Researcher: The target is an IrrE N-terminal-like domain-containing protein from Macrococcus, or possibly one domain of it. Its sequence is: MNLMKLRIGHIDYEVIEQKKPKNDDGTVCVGIIDYFDHEILLMKSLSAEHKRKTLAHEITHGLLHESGFETDEGIHSEDTVNRIGLTLHGFLKDNIEALYELYKPL

The binder is an antibody Fv, which starts as: VH: EVQLVESGGGLVQPGGSLRLSCAASGFDYDDDRTHWVRQAPGKGLEWVASISDDGDNIYYADSVKGRFTISADTSKNTAYLQMNSLRAEDTAVYYCARKSEEFIFAIFLDYWGQGTLVTVSS VL: DIQMTQSPSSLSASVGDRVTITCRASQSIIVALAWYQQKPGKAPKLLIYSADKLQSGVPSRFSGSRSGTDFTLTISSLQPEDFATYYCQQALTEPLTFGQGTKVEIK

Predicted starting complex, target first:
């Protein structure tokens, strides 16, 4: 069920669940970001926590891409995304209430 | 229209084994998850294990790890809990439960079976 | 593991009373908190999800609220069918953990 949109840069990405998300070479992945169709795909069978961690990972790919770093260009590597994605997940989990209070409509 | 039915409970001696089943009907077995939750007589609820419908994604509570094995048969819309090396403290009503697919990022259990009683006693 | 501390363990109340049950998480669970009602011999029934959202078919006298890691279930005017045991559950991650339960009894 695709119930979430996330704006990254100027692009709205649809977050969608799929049973067996496949990248371009046919490999099943737990998460995929598609920059052309503007979709973030999450494997449906993951636990809720693993889905949230995977989403942060794909958001990190999106942030790098929309900042002008194509996949494997500059700092846009899986190692960078793994590291920042995990930190982003923890940061959001621990700080979301404070961020909401800061950014909520006045 | 969604219905979960547990079966396989009974009386067993310490050290024995039982296999519980959770048959699901009235929805598509579509890579969501089945959870087992138990309740000892007069006690609260304790989560035991969960499995994705495709059988590939499994979690156990520490209290049962190494003794219980969860599995799924997608063709029968059924999850199984194989309980080995049973102890008196495993005595409980065992429920299977599932969340609605609309709950993507949190585990709110809105479908429950009737429960099946497991008694571990000499 | 995330511990859920629920209080009181039991309470006695009369029809029409306002009843409040509290639950505290040992760490942040955001709004991933469910409340269940369980009657003797029956499976638990989901009442509240996401801390304050009513499940379909649940009467509006039930409400939930959150303050940080403290969560509250309120029954604004207790009815005869509300005498039951209530459980909170953190829904953020496995292992799922439940509060100890609150038995609401007739006075």
């Amino acid at each position: 069920m695709n119930l979430m949109k996330l704006r990254i840069g100027h692009i709205d990405y649809e977050v969608i669940e799929q049973k067996k998300p496949k990248n371009d070479d046919g490999t099943v992945c737990v998460g995929i970001i598609d920059y052309f169709d503007h979709e973030i795909l999450l494997m449906k069978s993951l636990s809720a926590e693993h889905k949230r961690k995977t989403l942060a990972h794909e958001i990190t790919h999106g942030l790098l891409h929309e900042s002008g770093f194509e996949t494997d260009e500059g700092i846009h590597s899986e190692d960078t995304v793994n590291r920042i994605g995990l930190t982003l997940h923890g940061f959001l989990k621990d700080n979301i209430e404070a961020l909401y209070e800061l950014y909520k409509p006045l | 229209e969604v219905q979960l039915v547990e079966s396989g409970g009974g009386l067993v001696q310490p050290g024995g084994s039982l296999r519980l089943s959770c048959a699901a009907s009235g929805f598509d077995y579509d890579d969501d998850r089945t959870h087992w939750v138990r309740q000892a007589p007069g006690k609260g609820l304790e989560w035991v294990a969960s499995i994705s419908d495709d059988g590939d994604n499994i979690y156990y509570a520490d209290s049962v790890k190494g003794r219980f094995t969860i599995s799924a048969d997608t063709s029968k819309n059924t999850a199984y809990l194989q309980m080995n090396s049973l102890r008196a403290e495993d005595t409980a009503v065992y429920y299977c439960a599932r969340k609605s697919e609309e709950f993507i990022f949190a585990i709110f259990l809105d479908y429950w079976g009737q429960g099946t009683l497991v008694t571990v006693s000499s | 593991d995330i511990q859920m501390t629920q209080s009181p363990s039991s309470l006695s109340a009369s029809v029409g009373d306002r009843v409040t049950i509290t639950c505290r998480a040992s760490q942040s669970i955001i709004v991933a908190l469910a409340w269940y009602q369980q009657k003797p011999g029956k499976a638990p029934k989901l009442l509240i999800y996401s801390a304050d959202k009513l499940q379909s078919g649940v009467p509006s006298r039930f409400s939930g609220s959150r303050s940080g890691t403290d969560f509250t279930l309120t029954i604004s005017s207790l009815q005869p069918e509300d005498f039951a045991t209530y459980y909170c559950q953190q829904a953020l991650t496995e292992p799922l953990t439940f509060g100890q339960g609150t038995k609401v009894e007739i006075k």

What is the site like?

Modeller: It spans helices, strands and loops, mixing charged side chains such as Glu17, Lys19, Lys44 and Arg52 with hydrophobic ones such as Met4 and Ile96. Target residues carry no prefix, while H: and L: mark the binder's heavy and light chains, each numbered sequentially. Every structure and binding outcome here is computed, not measured.

Researcher: Is H:Asp31Trp, in CDR-H1, expected to increase affinity?

Modeller: No change is expected, so the starting design remains the current lead. The aspartate lies against Lys19, Lys44 and Ser45, with a backbone-to-backbone hydrogen bond to Ser45. Tryptophan makes no lasting contact, but H:Asp53 gains a salt bridge with Lys19, which may compensate.

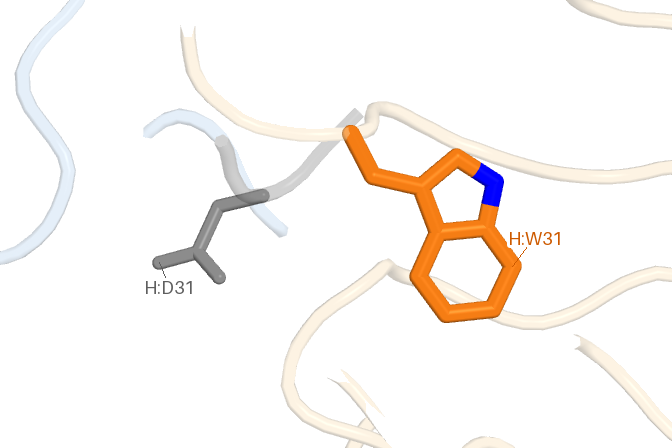
H:Asp31Trp with the old binder laid onto the new pose, old side chain gray and new orange; target residues, blue in the close-ups, are too distant to appear here. Only one of the repeated predictions is pictured each time, with dashes for its possible hydrogen bonds; a bond that most other predictions lack is treated as absent in the text.

Researcher: Would the H:Phe105Val variant, in CDR-H3, outcompete the current lead?

Modeller: Yes, it is predicted to, and it becomes the current lead. Phenylalanine contacts Met4, Leu42, Lys51, Arg52 and Leu55, and its backbone hydrogen-bonds to Arg52. Valine rests against Ala48, Lys51 and Arg52, and its backbone bonds to Glu17 instead. H:Ile104 moves from Glu17 to Met4, and H:Lys99 gains a salt bridge with Glu17, although H:Asp32 now lies near that same acid. The smaller side chain seems to let the loop match polar and hydrophobic partners better.

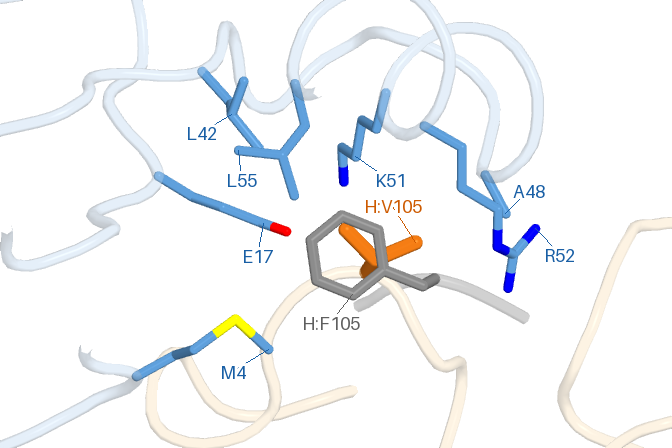
H:Phe105Val with Met4, Glu17, Leu42, Ala48, Lys51, Arg52 and Leu55.

Researcher: Do H:Asp54Ser in CDR-H2 and L:Glu94Ala in CDR-L3 together compromise recognition?

Modeller: Yes, predicted recognition suffers badly, and the pair is dropped. H:Asp54 only brushes Lys20, as L:Glu94 does Ser47 and Ala48. The variant cannot be placed reliably on the target, so contacts don't explain the loss. Removing acids beside a lysine-rich surface may matter, but neither edit can be singled out.

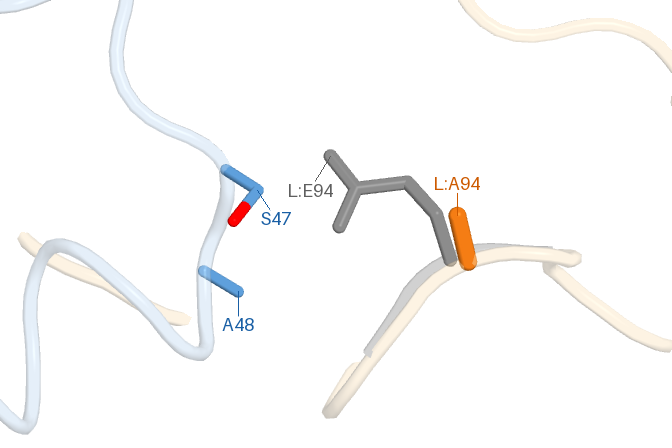
L:Glu94Ala laid onto the earlier design's pose, with Ser47 and Ala48.

Researcher: Do L:Ile30Tyr and L:Ala32Leu, both in CDR-L1, strengthen binding?

Modeller: Yes, predicted binding strengthens, and both join the current lead. Isoleucine contacts Ile96, whereas tyrosine lies along Ile96 and Glu97 and hydrogen-bonds to the Lys93 backbone. Alanine has no stable contact, while leucine just reaches Arg52. L:Ser28 loses its hydrogen bond to Glu97. The larger side chains may cover these helices better, though this variant cannot divide the credit.

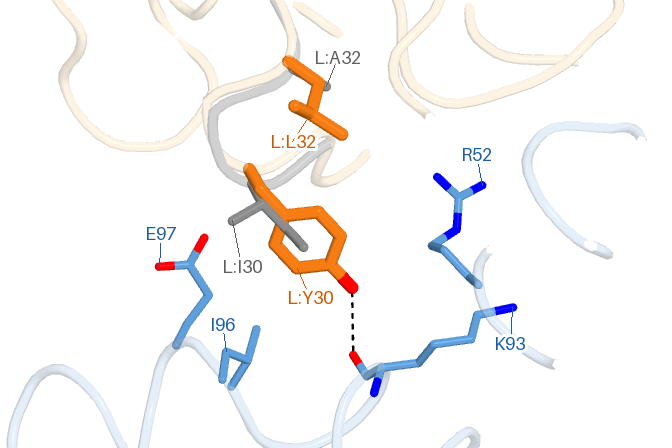
L:Ile30Tyr and L:Ala32Leu with Arg52, Lys93, Ile96 and Glu97.

Researcher: Does H:Arg33Trp, in CDR-H1, raise, lower or preserve binding?

Modeller: It raises predicted binding greatly and enters the current lead. Arginine hydrogen-bonds to the Ser45 backbone. Tryptophan bonds to the backbone at Lys44 and Leu46 and lies across Ser45, Leu46 and Ser47. H:Asp53 picks up the Ser45 backbone, and H:Asp31 takes over the Lys19 salt bridge from H:Asp30, while H:Tyr59 and H:Ile107 loosen from Ser47 and Ala48. A broad, neutral ring probably suits this loop better than a positive charge near its lysines.

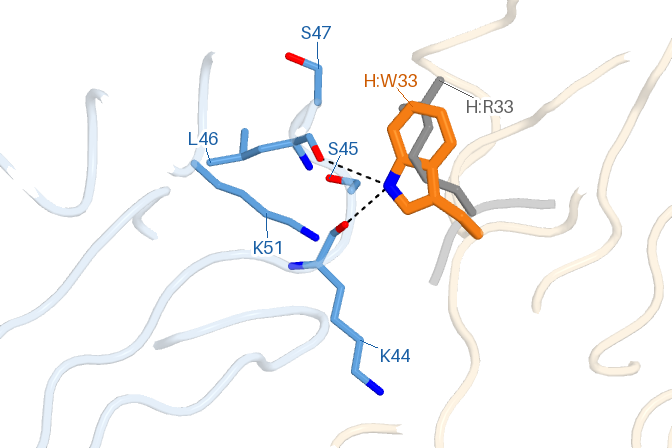
H:Arg33Trp with Lys44, Ser45, Leu46, Ser47 and Lys51.

Researcher: Is the framework edit L:Tyr49Asn expected to increase affinity?

Modeller: No change is expected, and the tyrosine stays. Its ring rests against Asn2, and the shorter asparagine loses that contact. Touching this part of the target's N-terminus apparently contributes little.

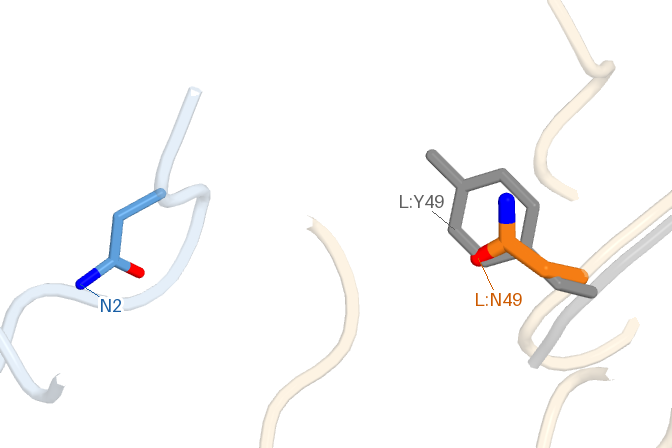
L:Tyr49Asn with Asn2.

Researcher: Would the H:Phe103Arg variant, in CDR-H3, outcompete the current lead?

Modeller: Plausibly not; they are predicted to be evenly matched, so the current lead stands. Phenylalanine grazes Asn2 and Glu17, and arginine merely grazes Glu17, forming no salt bridge. H:Glu101 gains one with Lys44 and H:Glu102 meets Leu3, without net benefit. Position 103 looks peripheral.

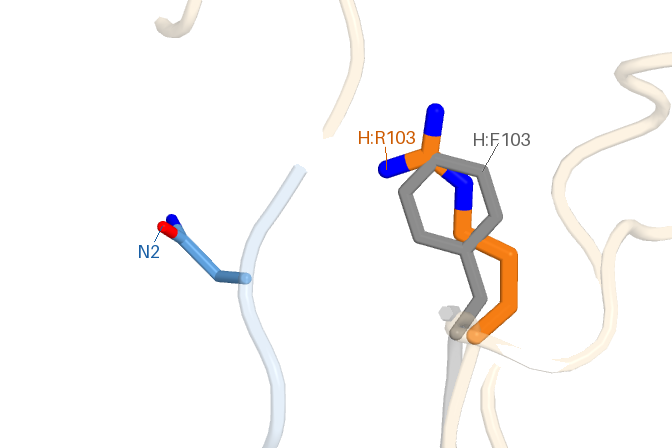
H:Phe103Arg with Asn2.

Researcher: Do H:Asp53Tyr in CDR-H2 and L:Ala91Asp in CDR-L3 compromise recognition?

Modeller: Yes, severely in the prediction, and neither is kept. H:Asp53 sits against Ser45 and hydrogen-bonds to its backbone. Tyrosine still touches Ser45, but also contacts Lys19 and bonds to that backbone instead. L:Ala91 skims Arg52, whereas the aspartate finds no regular partner. H:Asp31 loses its backbone bond to Lys44, and H:Asp54 its close fit against Ser45. The hold on that loop seems disturbed, but either edit could be responsible.

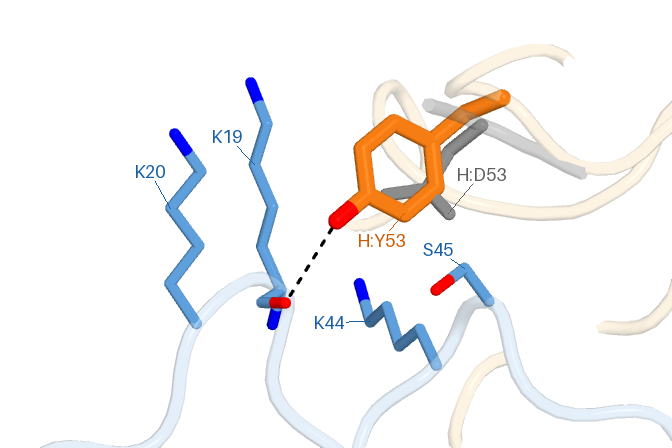
H:Asp53Tyr with Lys19, Lys20, Lys44 and Ser45.

Researcher: Do H:Asp54Ser and H:Tyr59Asn, both in CDR-H2, strengthen binding?

Modeller: No, predicted binding gets weaker, and the pair is set aside. In the current lead, H:Asp54 nestles against Ser45 and hydrogen-bonds to it, while serine hardly reaches it. H:Tyr59 only brushes Ser47, and asparagine loses even that. H:Asp31 gives up its bonds to Lys19 and Lys44, and H:Asp53 its bond to Ser45. Both variants containing H:Asp54Ser fare poorly, which casts suspicion on it, but it never appears alone.

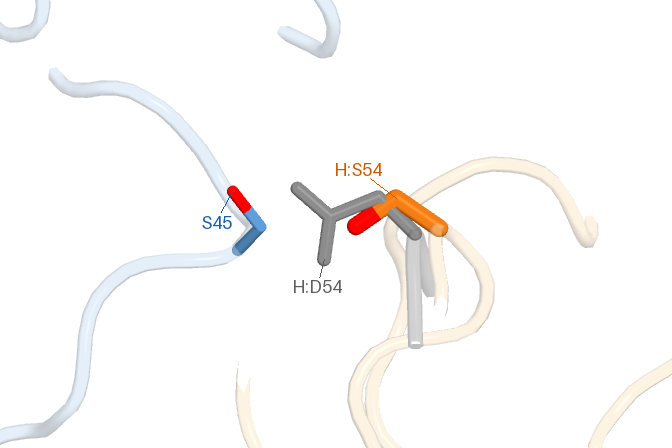
H:Asp54Ser with Ser45.

Researcher: Does the CDR-H3 reversion H:Val105Phe raise, lower or preserve binding?

Modeller: It lowers predicted binding sharply, so valine stays. Phenylalanine reaches Met4, Val15, Leu42 and Leu55, but leaves Ala48 and trades the backbone bond to Glu17 for one to Arg52. H:Ile104 shifts from Met4 back to Glu17. H:Glu101 gains a salt bridge with Lys44, while the H:Asp31 bridge to Lys19 and the H:Asp53 bond to Ser45 vanish. Valine is thus favored in both backgrounds, probably because the ring makes its wider contacts at its neighbors' expense.

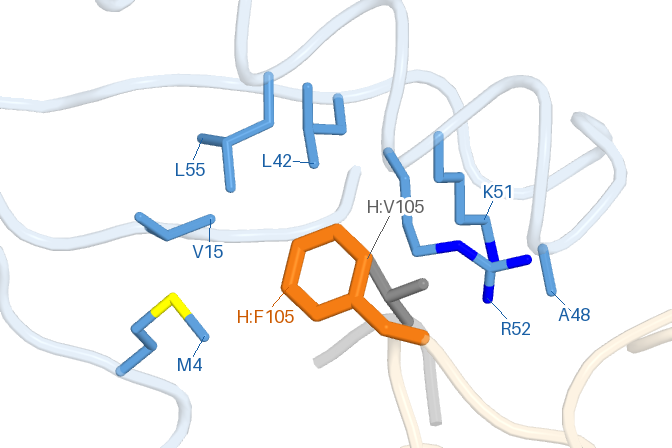
H:Val105Phe with Met4, Val15, Leu42, Ala48, Lys51, Arg52 and Leu55.

Researcher: Is H:Ile104His, in CDR-H3, expected to increase affinity?

Modeller: No, a large decrease is expected, and isoleucine is retained. It sits against the hydrophobic Met4 and Val15, whereas histidine turns to Asn2 and hydrogen-bonds to its backbone. H:Glu101 gains the Lys44 salt bridge, but H:Asp31 and H:Trp33 lose their bonds to Lys44, and H:Asp53 its bond to Ser45. The polar ring appears to give up a hydrophobic anchor that steadies the wider interface.

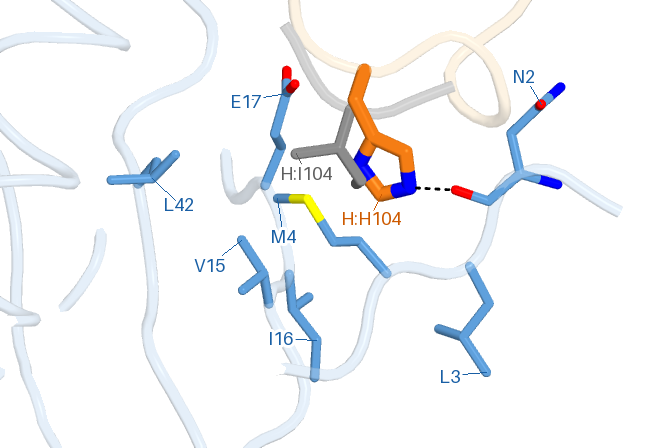
H:Ile104His with Asn2, Leu3, Met4, Val15, Ile16, Glu17 and Leu42.

Researcher: Would a variant with H:Asp32Tyr in CDR-H1 and H:Phe103Leu in CDR-H3 outcompete the current lead?

Modeller: No, it is predicted to lose heavily and is discarded. H:Asp32 lies near the like-charged Glu17, and tyrosine removes that pairing but makes no stable contact. Position 103 swaps faint contacts with Asn2 and Glu17 for a faint one with Met4. H:Asp30, H:Asp53 and H:Ile104 find new contacts, but H:Trp33 loses its Leu46 bond, H:Asp31 slips from Lys19 and H:Asp54 from Ser45. That rearrangement may be the cost, though this variant alone cannot say which edit causes it.

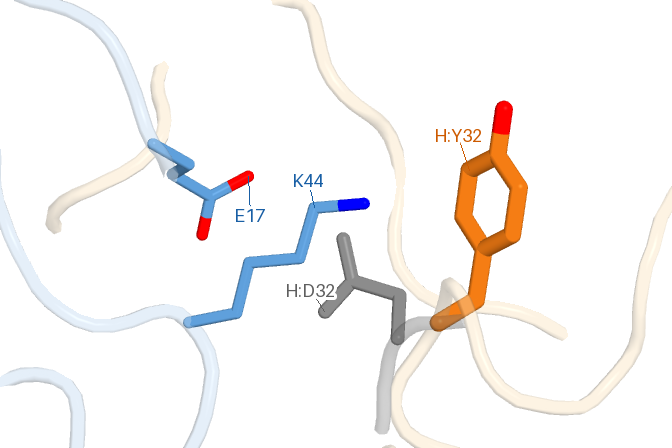
H:Asp32Tyr with Glu17 and Lys44.

Researcher: Do H:Ser52Arg and H:Asp53Phe, both in CDR-H2, compromise recognition?

Modeller: Yes, predicted recognition is greatly compromised, so the current lead stands. Arginine touches Ser45 as serine does, but phenylalanine loses the aspartate's contact and hydrogen bond there. H:Trp33 loses its bonds to Lys44 and Leu46, and new contacts from H:Asp30 and H:Ile104 do not compensate. Added bulk and a more positive charge plausibly fit this loop poorly, although the edits are not separated.

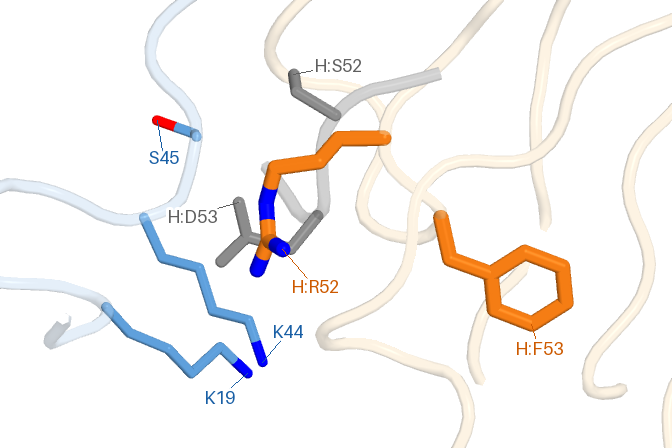
H:Ser52Arg and H:Asp53Phe with Lys19, Lys44 and Ser45.

Researcher: Does H:Asp32Tyr on its own strengthen binding?

Modeller: No, predicted binding is much weaker, and the aspartate stays. Tyrosine again finds no lasting partner, and the same contacts with Lys19, Ser45 and Leu46 disappear, despite gains by H:Asp30 and H:Asp53. This edit is therefore enough for a large loss without H:Phe103Leu. Although it sits near Glu17, the aspartate may help shape CDR-H1 and position H:Trp33.

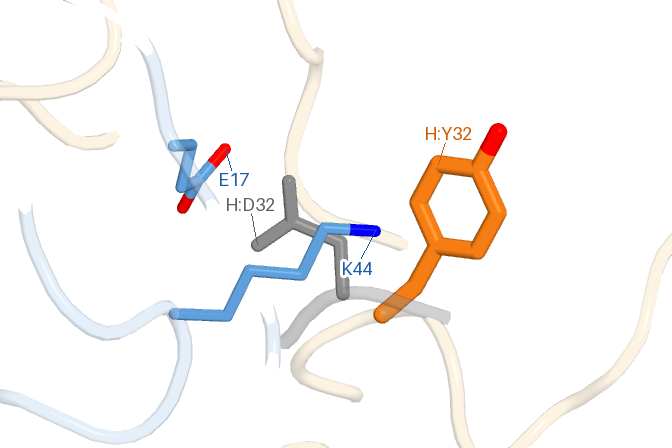
H:Asp32Tyr alone, with Glu17 and Lys44.

Researcher: Does the CDR-L1 reversion L:Tyr30Ile raise, lower or preserve binding?

Modeller: It preserves predicted binding, and the current lead keeps tyrosine. Isoleucine still contacts Ile96 but gives up Glu97 and the Lys93 backbone bond, so those look dispensable here. This hints that L:Ala32Leu supplies the earlier gain, but H:Trp33 has arrived since, leaving that uncertain.

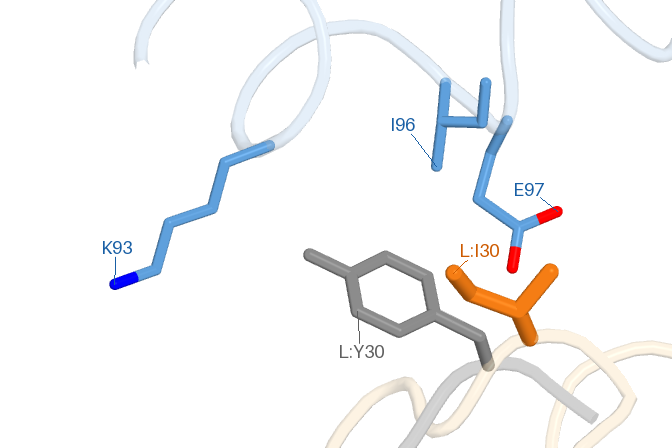
L:Tyr30Ile with Lys93, Ile96 and Glu97.

Researcher: Is H:Glu102Arg, in CDR-H3, expected to increase affinity?

Modeller: No change is expected, and the edit is not carried forward. Glutamate rests against Met1, while arginine rests against Leu3, which H:Phe103 now also contacts. Neither forms a salt bridge with the target, which may be why reversing the charge matters so little.

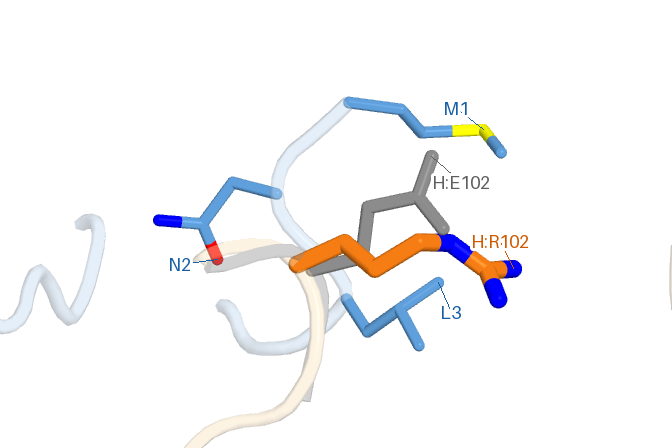
H:Glu102Arg with Met1, Leu3 and Asn2.

Researcher: Which design is best overall?

Modeller: The one carrying H:Arg33Trp, H:Phe105Val, L:Ile30Tyr and L:Ala32Leu. It is predicted to bind far better than the start, with a confidently modelled interface. Its sequence is: VH: EVQLVESGGGLVQPGGSLRLSCAASGFDYDDDWTHWVRQAPGKGLEWVASISDDGDNIYYADSVKGRFTISADTSKNTAYLQMNSLRAEDTAVYYCARKSEEFIVAIFLDYWGQGTLVTVSS VL: DIQMTQSPSSLSASVGDRVTITCRASQSIYVLLAWYQQKPGKAPKLLIYSADKLQSGVPSRFSGSRSGTDFTLTISSLQPEDFATYYCQQALTEPLTFGQGTKVEIK

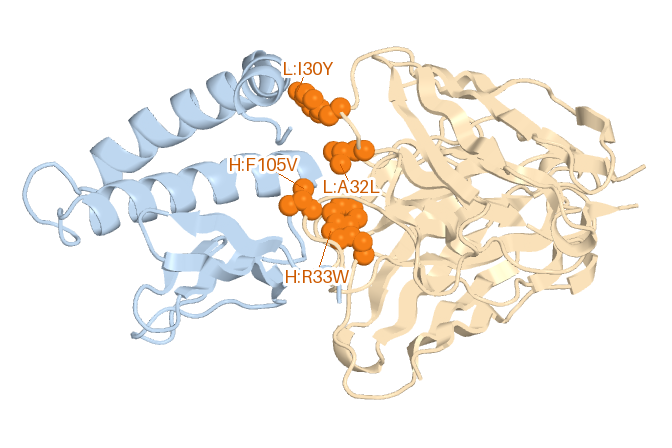
The whole final complex, target pale blue and binder pale orange, with side chains that differ from the start as orange spheres.

Researcher: What does this target want from a binder?

Modeller: The predictions favor a close hold on the loop from Lys44 to Ser47, with tryptophan at H:33 lying across it and bonding to its backbone. Around it, they favor aspartates at H:53 and H:54 bonding to Ser45, though that evidence comes from paired edits, and aspartate at H:32. In CDR-H3, they favor hydrophobic isoleucine at H:104 against Met4 and Val15, and compact valine at H:105, whose backbone meets Glu17 alongside H:Lys99. On the light chain, tyrosine or isoleucine at L:30 covers Ile96, with leucine at L:32 a possible help, while L:Arg66 pairs with Glu97 and L:Leu92 contacts Arg52.

Positions H:102, H:103 and L:49 tolerate the single edits tried. The predictions argue against phenylalanine at H:105, histidine at H:104, tyrosine at H:32 and, less certainly, bulky residues at H:52 and H:53. Above all, they disfavor gaining a local contact at the cost of the hydrogen bonds around Ser45.